A binder for this site on the DNA replication complex GINS family protein from Nitrososphaerota faces a mixed chemical problem. Leucines and a tryptophan offer nonpolar surface, but they sit among charged side chains and stretches of exposed backbone, whose polar groups are costly to bury without a partner. The starting binder is a 69-residue miniprotein that meets this surface with two helices.

Target sequence: MALLDELIESVLNERMEELKLEYLNTMSRIIFTRDVQNLTIGGQVIDNVKKGDVMYVKRWIGETLVNLNLAEWVDKGINMQQLLQIEWRERNNLQDLQPIPRYFYIESLWMVKKTKDDRAAEKVRDIMKLRMAKIVQHATKGMKSDMVKKLTPEEEILYNYVMSFSSSWERLTFLYEGNKI

Starting binder: SSALERVRKAIAKANKEHARLMEPLGRKLEKARKEGDEEAAQEVLDLMKKAEQVFMKRVKRELKKAANS

Co-folded model of the target and the binder:
Amino acid sequence: MALLDELIESVLNERMEELKLEYLNTMSRIIFTRDVQNLTIGGQVIDNVKKGDVMYVKRWIGETLVNLNLAEWVDKGINMQQLLQIEWRERNNLQDLQPIPRYFYIESLWMVKKTKDDRAAEKVRDIMKLRMAKIVQHATKGMKSDMVKKLTPEEEILYNYVMSFSSSWERLTFLYEGNKI
Amino acid sequence: SSALERVRKAIAKANKEHARLMEPLGRKLEKARKEGDEEAAQEVLDLMKKAEQVFMKRVKRELKKAANS
Repeated sequence: MALLDELIESVLNERMEELKLEYLNTMSRIIFTRDVQNLTIGGQVIDNVKKGDVMYVKRWIGETLVNLNLAEWVDKGINMQQLLQIEWRERNNLQDLQPIPRYFYIESLWMVKKTKDDRAAEKVRDIMKLRMAKIVQHATKGMKSDMVKKLTPEEEILYNYVMSFSSSWERLTFLYEGNKI
Repeated sequence: SSALERVRKAIAKANKEHARLMEPLGRKLEKARKEGDEEAAQEVLDLMKKAEQVFMKRVKRELKKAANS
């Protein structure tokens, strides 16, 4: 395998793991399905909680409680109807990125994995491709601050790499334009 | 109730050790931000993120052990 491909994949994997940790530390709502008393997880104190109570917790704590059958998610995440709406907005705005949730790709992949829905997987891929085309185009033209705010963290990685390669490419071809030769 | 008790015991040590690790990092982060040292603040944030990942993995492992006993 090419050494460059290995280095790129290593950097991407490290950044993806950091993003997953960031996501797992965001706050989300759970609803308790059982009474819980005197439980502390990572600084989260869960005491005198009754069945039906709603609490904001870090997502990894919520995942733990859900897996223990003590709670359920209130916030169900991205569904197919939302994917269709996002795709529509991206298709109808040929030049500009549309706002999407910061953790769109993480939540969408979790939904696809949970539902095993090939249609949803296809829509996530379609949205990614539509946005990627716009990102690449803007990265070659230079940085626009309002566009950068619309990127997900995964897309920031793509944007920065394309911008960096584009800049390096332009410097190489500059030798033959008469300004330096 | 008995299951919940096993969960409390399984993670109690991990909770205490995590708090002991995170407390000095929190103080270093606060100091770095007060001094406007964004580079130092980012280093502390990176350490805190790594510590949280280790803690999450440890909690999941301890809960799996408790469920199997």

All structures and outcomes here are computed rather than measured, so read every effect on binding as a prediction. Each design makes two substitutions in the parent, the best design up to that point.

## Design 1: F55Y and M56Y

What happens to predicted affinity with F55Y and M56Y? It falls. In the parent, these helix 2 neighbors both lie against the target's Trp60, with Phe55 also reaching Gly42 and Met56 reaching Leu21 and Leu24. The variant cannot be placed on the target with confidence. Two tyrosines may bring too much bulk, or unpartnered hydroxyls, to a nonpolar patch. The parent stays.

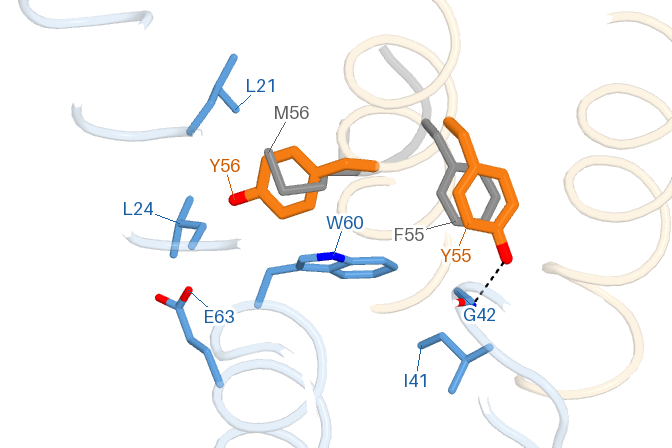
F55Y and M56Y near the target's Leu21, Leu24, Gly42 and Trp60, with old side chains in gray, new ones in orange and target residues in blue. Only one of the repeated predictions is pictured each time, with dashes for its possible hydrogen bonds; some don't hold up in repeat predictions, and the text doesn't count them.

## Design 2: K49L and L63I

Is binding preserved, improved or reduced following K49L and L63I? It is predicted to improve. Leu49 takes over the lysine's contact with the target's Leu21, plausibly a better match because it carries no charge. Farther along helix 2, Leu63 only grazes the target's Thr64 and Leu68, whereas Ile63 settles against Leu68. Either could account for the gain, which comes even though the binder's Met56 loses touch with Leu21. Both substitutions carry forward.

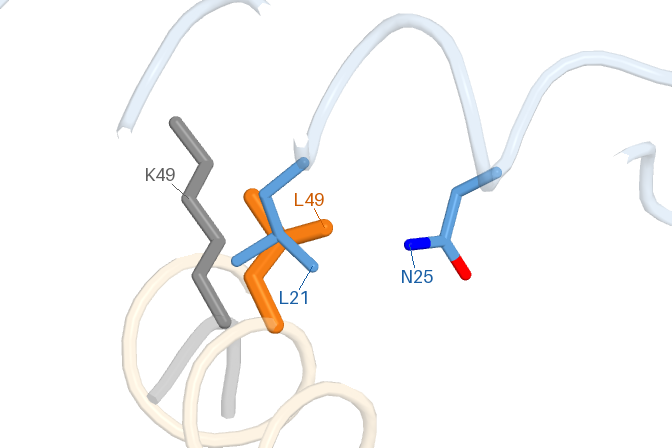
K49L beside the target's Leu21 and Asn25.

## Design 3: V7Y and Q53M

Would V7Y and Q53M make the binder hold the target any differently? Yes, much more weakly, by prediction. The parent's Val7, on helix 1, rests on the target's Leu68, and Gln53, on helix 2, rests on Leu21. No reliable binding geometry emerges for the variant. A tyrosine ring may be too large for the valine's place, though the methionine could also be responsible. Neither is kept.

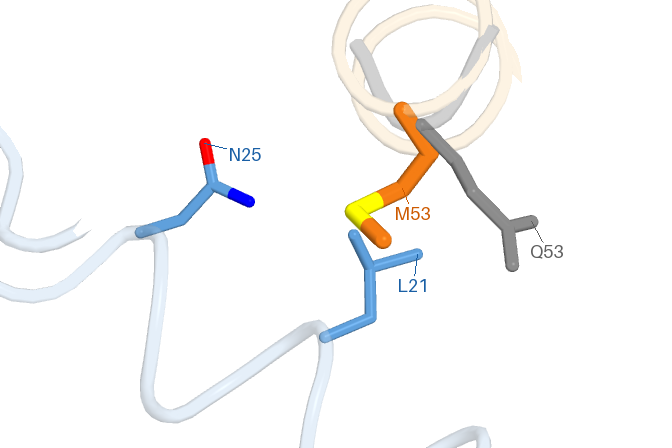
Q53M, laid onto the parent's pose, near the target's Leu21 and Asn25.

## Design 4: V7I and H18Y

After V7I and H18Y, how well is the binder expected to bind? Probably better than before. Ile7 keeps the contact with the target's Leu68 and adds just one carbon. Tyr18, also on helix 1, lies against the target's Gly42, which the histidine hardly reached. Glycine has no side chain, so its backbone can offer a ring a flat resting place.

New packing also appears between the binder's Leu4, Asn15 and Glu52 and the target's Leu39, Thr40 and Lys58, respectively, suggesting a closer fit overall. This design becomes the parent.

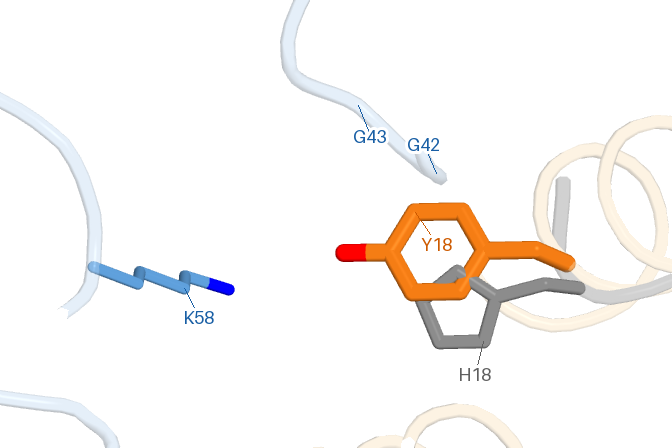
H18Y with the target's Gly42, Gly43 and Lys58.

## Design 5: A3Y and Q53D

Do A3Y and Q53D compromise recognition of the target? No, predicted recognition improves. Ala3, near the start of helix 1, has no consistent partner, while Tyr3 reaches the target's Leu68 and may extend the nonpolar contact there. Asp53 touches the target's Leu21 just as the glutamine did, so the contacts show no clear advantage for it. The binder's Leu4 also shifts from the target's Leu39 to Leu70. Both substitutions stay.

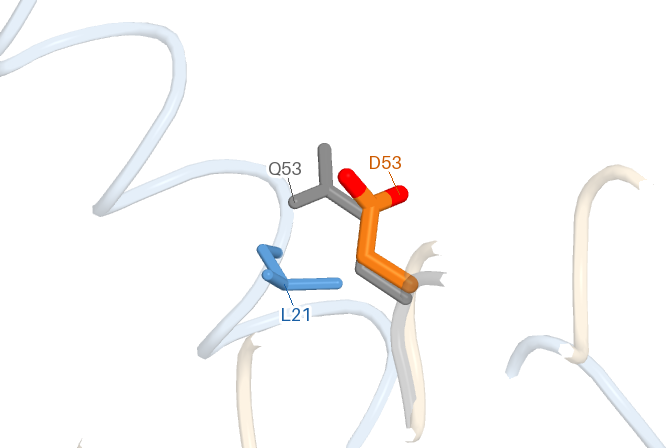
Q53D next to the target's Leu21.

## Design 6: L4E and F55I

How would L4E and F55I change the binder's engagement with the target? They weaken it sharply in the prediction. The parent's Leu4 leans on the target's Leu70, and Phe55 spans Ile41, Gly42 and Trp60. The variant's position on the target is uncertain. Glutamate puts a charge where two leucines met, and isoleucine lacks the ring's broad face, so either could be costly. The parent is retained.

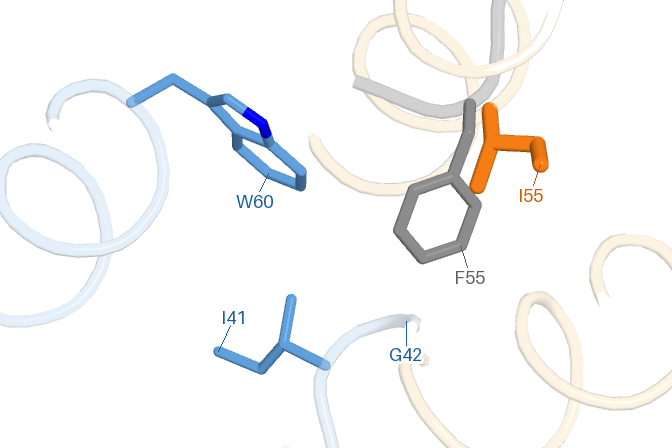
F55I, overlaid on the parent's pose, with the target's Ile41, Gly42 and Trp60.

## Design 7: Y18E and M56W

Which way does predicted affinity move with Y18E and M56W? It drops steeply. The binder gives up the Tyr18 ring over the target's Gly42 and the flexible Met56 against Leu24 and Trp60, and no dependable complex is modeled. Glutamate is probably a poor cover for backbone, and tryptophan, like the earlier tyrosine at position 56, may be too wide. Both are discarded.

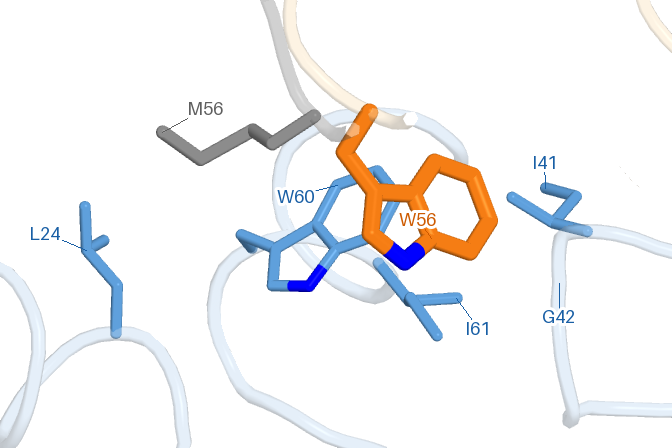
M56W, placed on the parent's pose, among the target's Leu24, Ile41, Gly42, Trp60 and Ile61.

## Design 8: N15L and Y18M

Do N15L and Y18M preserve, improve or reduce binding? They are predicted to reduce it greatly. On helix 1, the parent's Asn15 hydrogen-bonds to the backbone of the target's Thr40 and Gly42, with Tyr18 covering Gly42 one turn away. Leucine's side chain cannot make those bonds, and methionine offers no flat ring, which may be why the variant finds no well-defined placement. The parent stands.

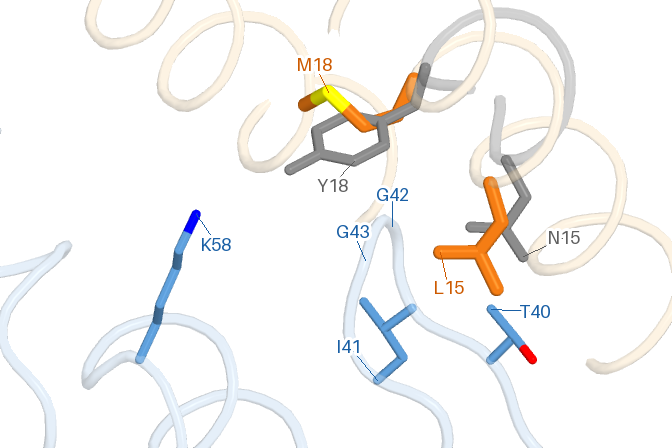
N15L and Y18M, laid onto the parent's pose, near the target's Thr40, Ile41, Gly42 and Gly43.

## Design 9: Y18N and I63F

With Y18N and I63F, would the binder bind any differently from the parent? Yes, it is expected to bind far more weakly. Again the modeled arrangement is unreliable. Asparagine removes the ring from the target's Gly42, and phenylalanine may crowd Leu68 where Ile63 fitted. Glutamate, methionine and asparagine at binder position 18 have all accompanied large losses, which hints that the ring matters, though each came with a second substitution. Neither change is kept.

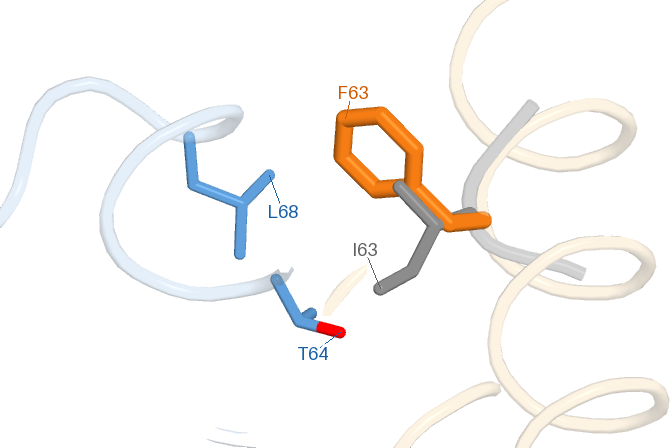
I63F, overlaid on the parent's pose, beside the target's Thr64 and Leu68.

## Design 10: D53K and M56L

How well should the binder bind after D53K and M56L? Probably much less well than before. Lys53 forms a salt bridge with the target's Glu17 but gives up the aspartate's contact with Leu21. Leu56 still touches the target's Trp60 but misses Leu24, perhaps because it is shorter than methionine.

Elsewhere, the binder's Val59 loses Trp60, Glu52 stops packing against Lys58, and Leu4 trades Leu70 for Gln37. The new salt bridge apparently cannot make up for the looser packing, and the parent remains.

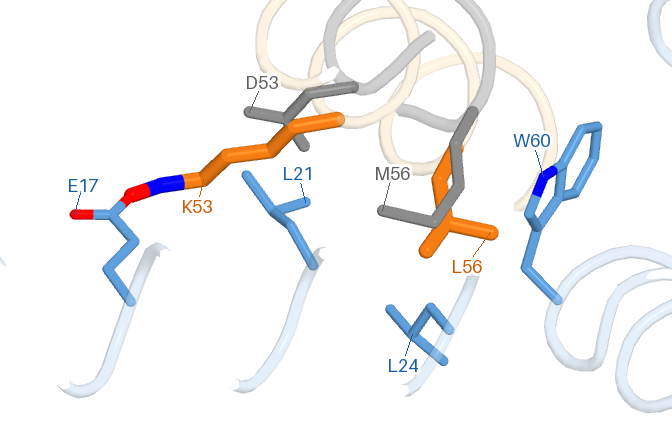
M56L and D53K with the target's Glu17, Leu21, Leu24 and Trp60.

## Design 11: K9R and M56R

Is recognition of the target compromised by K9R and M56R? No, it is predicted to improve. Neither lysine nor arginine at position 9 on helix 1 makes a lasting target contact. Arg56 keeps both of the methionine's partners, the target's Leu24 and Trp60. Its long, unbranched chain can pack much like methionine, and its charged tip may interact favorably with the tryptophan ring.

The contacts alone do not explain the gain, since the binder's Tyr3, Arg8 and Asn15 lose packing against the target's Leu68, Asn38 and Thr40, respectively. Both arginines carry forward.

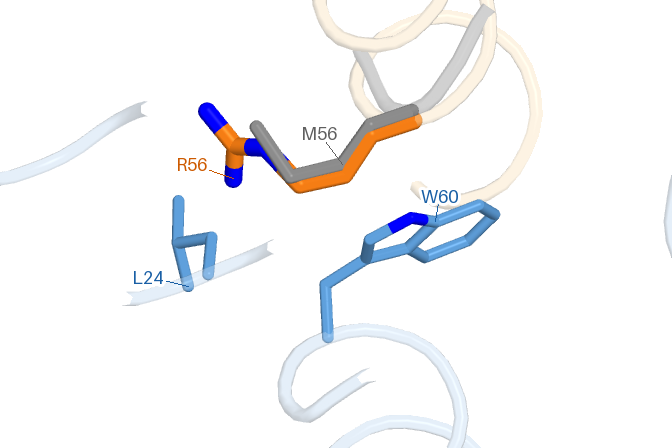
M56R with the target's Leu24 and Trp60.

## Design 12: E52D and V59A

What would E52D and V59A do to engagement with the target? They weaken predicted engagement substantially. On helix 2, Glu52 forms a salt bridge with the target's Lys58, hydrogen-bonds to Trp60 and packs against both. Asp52 keeps those polar links and adds a hydrogen bond to Asn25, but loses the packing. Ala59 no longer reaches Trp60 as the valine did.

The binder's Asn15 also loses its bond to the target's Gly42, and Leu49 leaves Leu21, although Arg8 regains packing against Asn38. Shortening two side chains around the tryptophan seems to cost more than the new bond repays. The parent is unchanged.

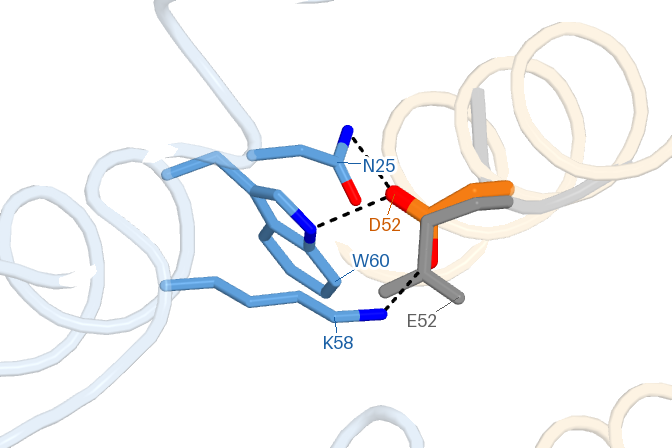
E52D among the target's Asn25, Lys58 and Trp60.

## Design 13: N15S and D53Y

How does predicted affinity respond to N15S and D53Y? It falls a long way, and the variant has no trustworthy docked position. Serine can hydrogen-bond but may be too short to bridge the target's Thr40 and Gly42 backbone as Asn15 does. Tyrosine puts a large ring where Asp53 meets the target's Leu21. Methionine and lysine at binder position 53 also appeared in poorer designs, so a compact residue may suit it. Both substitutions are dropped.

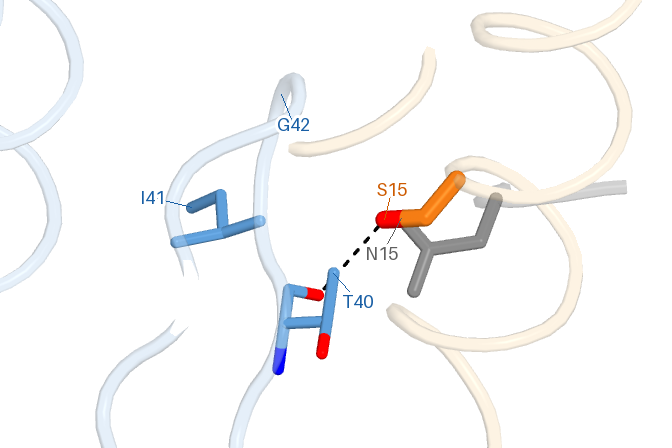
N15S, placed on the parent's pose, near the target's Thr40, Ile41 and Gly42.

## Design 14: D46S and K60H

Following D46S and K60H, is binding preserved, improved or reduced? Improved, according to the prediction. Position 46 on helix 2 has no stable target contact as either aspartate or serine. The binder's Lys60 formed a salt bridge with the target's Glu63 in the starting design but has no regular partner in this parent. His60 hydrogen-bonds to the target's Thr64, and the binder's Tyr3 gains a bond to the Leu68 backbone. These bonds plausibly explain the gain, although the serine may contribute. This design is the new parent.

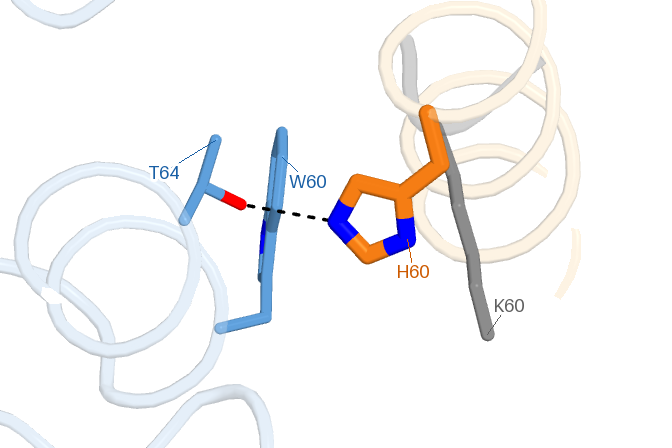
K60H near the target's Trp60 and Thr64.

## Design 15: L4Y and L49F

Would L4Y and L49F alter how the binder binds? Yes, it is predicted to bind more weakly. Tyr4 keeps the leucine's contact with the target's Leu70, but nearby the binder's Tyr3 and Arg8 lose hydrogen bonds to the backbone of the target's Leu68 and Gln37, respectively. Phe49 still touches the target's Asn25 but exchanges Leu21 for Glu22, a less natural partner for a nonpolar ring. The extra bulk may disturb the fit at either site, and the parent stays.

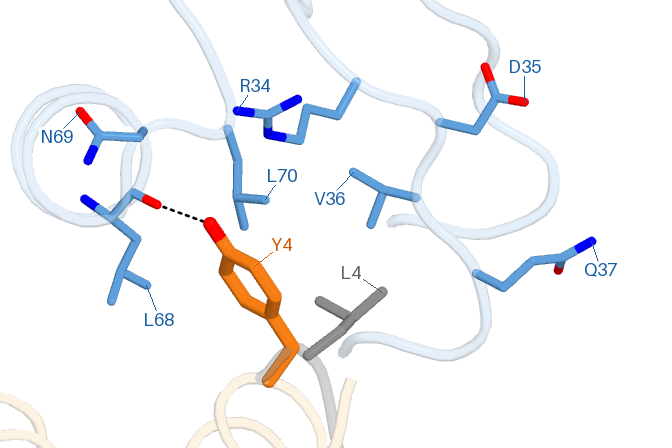
L4Y with the target's Arg34, Val36, Gln37, Leu68 and Leu70.

## What this target wants

The best overall is design 14, which is predicted to bind far better than the start and has a confidently modeled interface.

Final binder: SSYLERIRRAIAKANKEYARLMEPLGRKLEKARKEGDEEAAQEVLSLMLKAEDVFRKRVHREIKKAANS

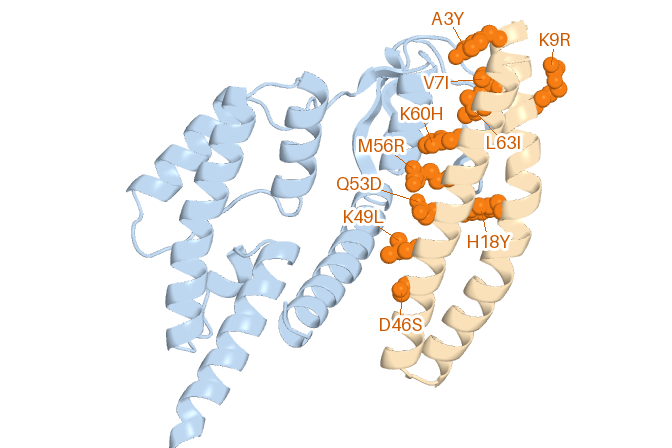
The whole final complex, with the target in pale blue, the binder in pale orange and side chains that differ from the start as orange spheres.

Because the substitutions came in pairs, preferences at single positions remain inferences. The predictions favor surrounding the target's Trp60 with helix 2: a full-length Glu52 that also pairs with the target's Lys58, an aromatic Phe55, a nonpolar Val59, and a long, unbranched residue at position 56, such as arginine, that also reaches the target's Leu24.

Along the target's exposed backbone, they favor hydrogen bonds from the binder's Arg8 to Gln37 and Asn38 and from its Asn15 to Thr40 and Gly42. The binder's Ile11 rests on Ile41, and its Tyr18 covers Gly42 and Gly43.

Against the target's leucines, medium aliphatic side chains fare best: the binder's Ile7 and Ile63 at Leu68, Leu4 at Leu70, and Leu49 at Leu21, with the compact Asp53 alongside. The binder's Tyr3 and His60 add hydrogen bonds to the target's Leu68 backbone and Thr64.

The predictions argue against aromatic rings at binder positions 4, 7, 49, 53, 56 and 63, against replacing Asn15, Tyr18 or Phe55, and against trading packing around the target's Trp60 for an extra polar contact.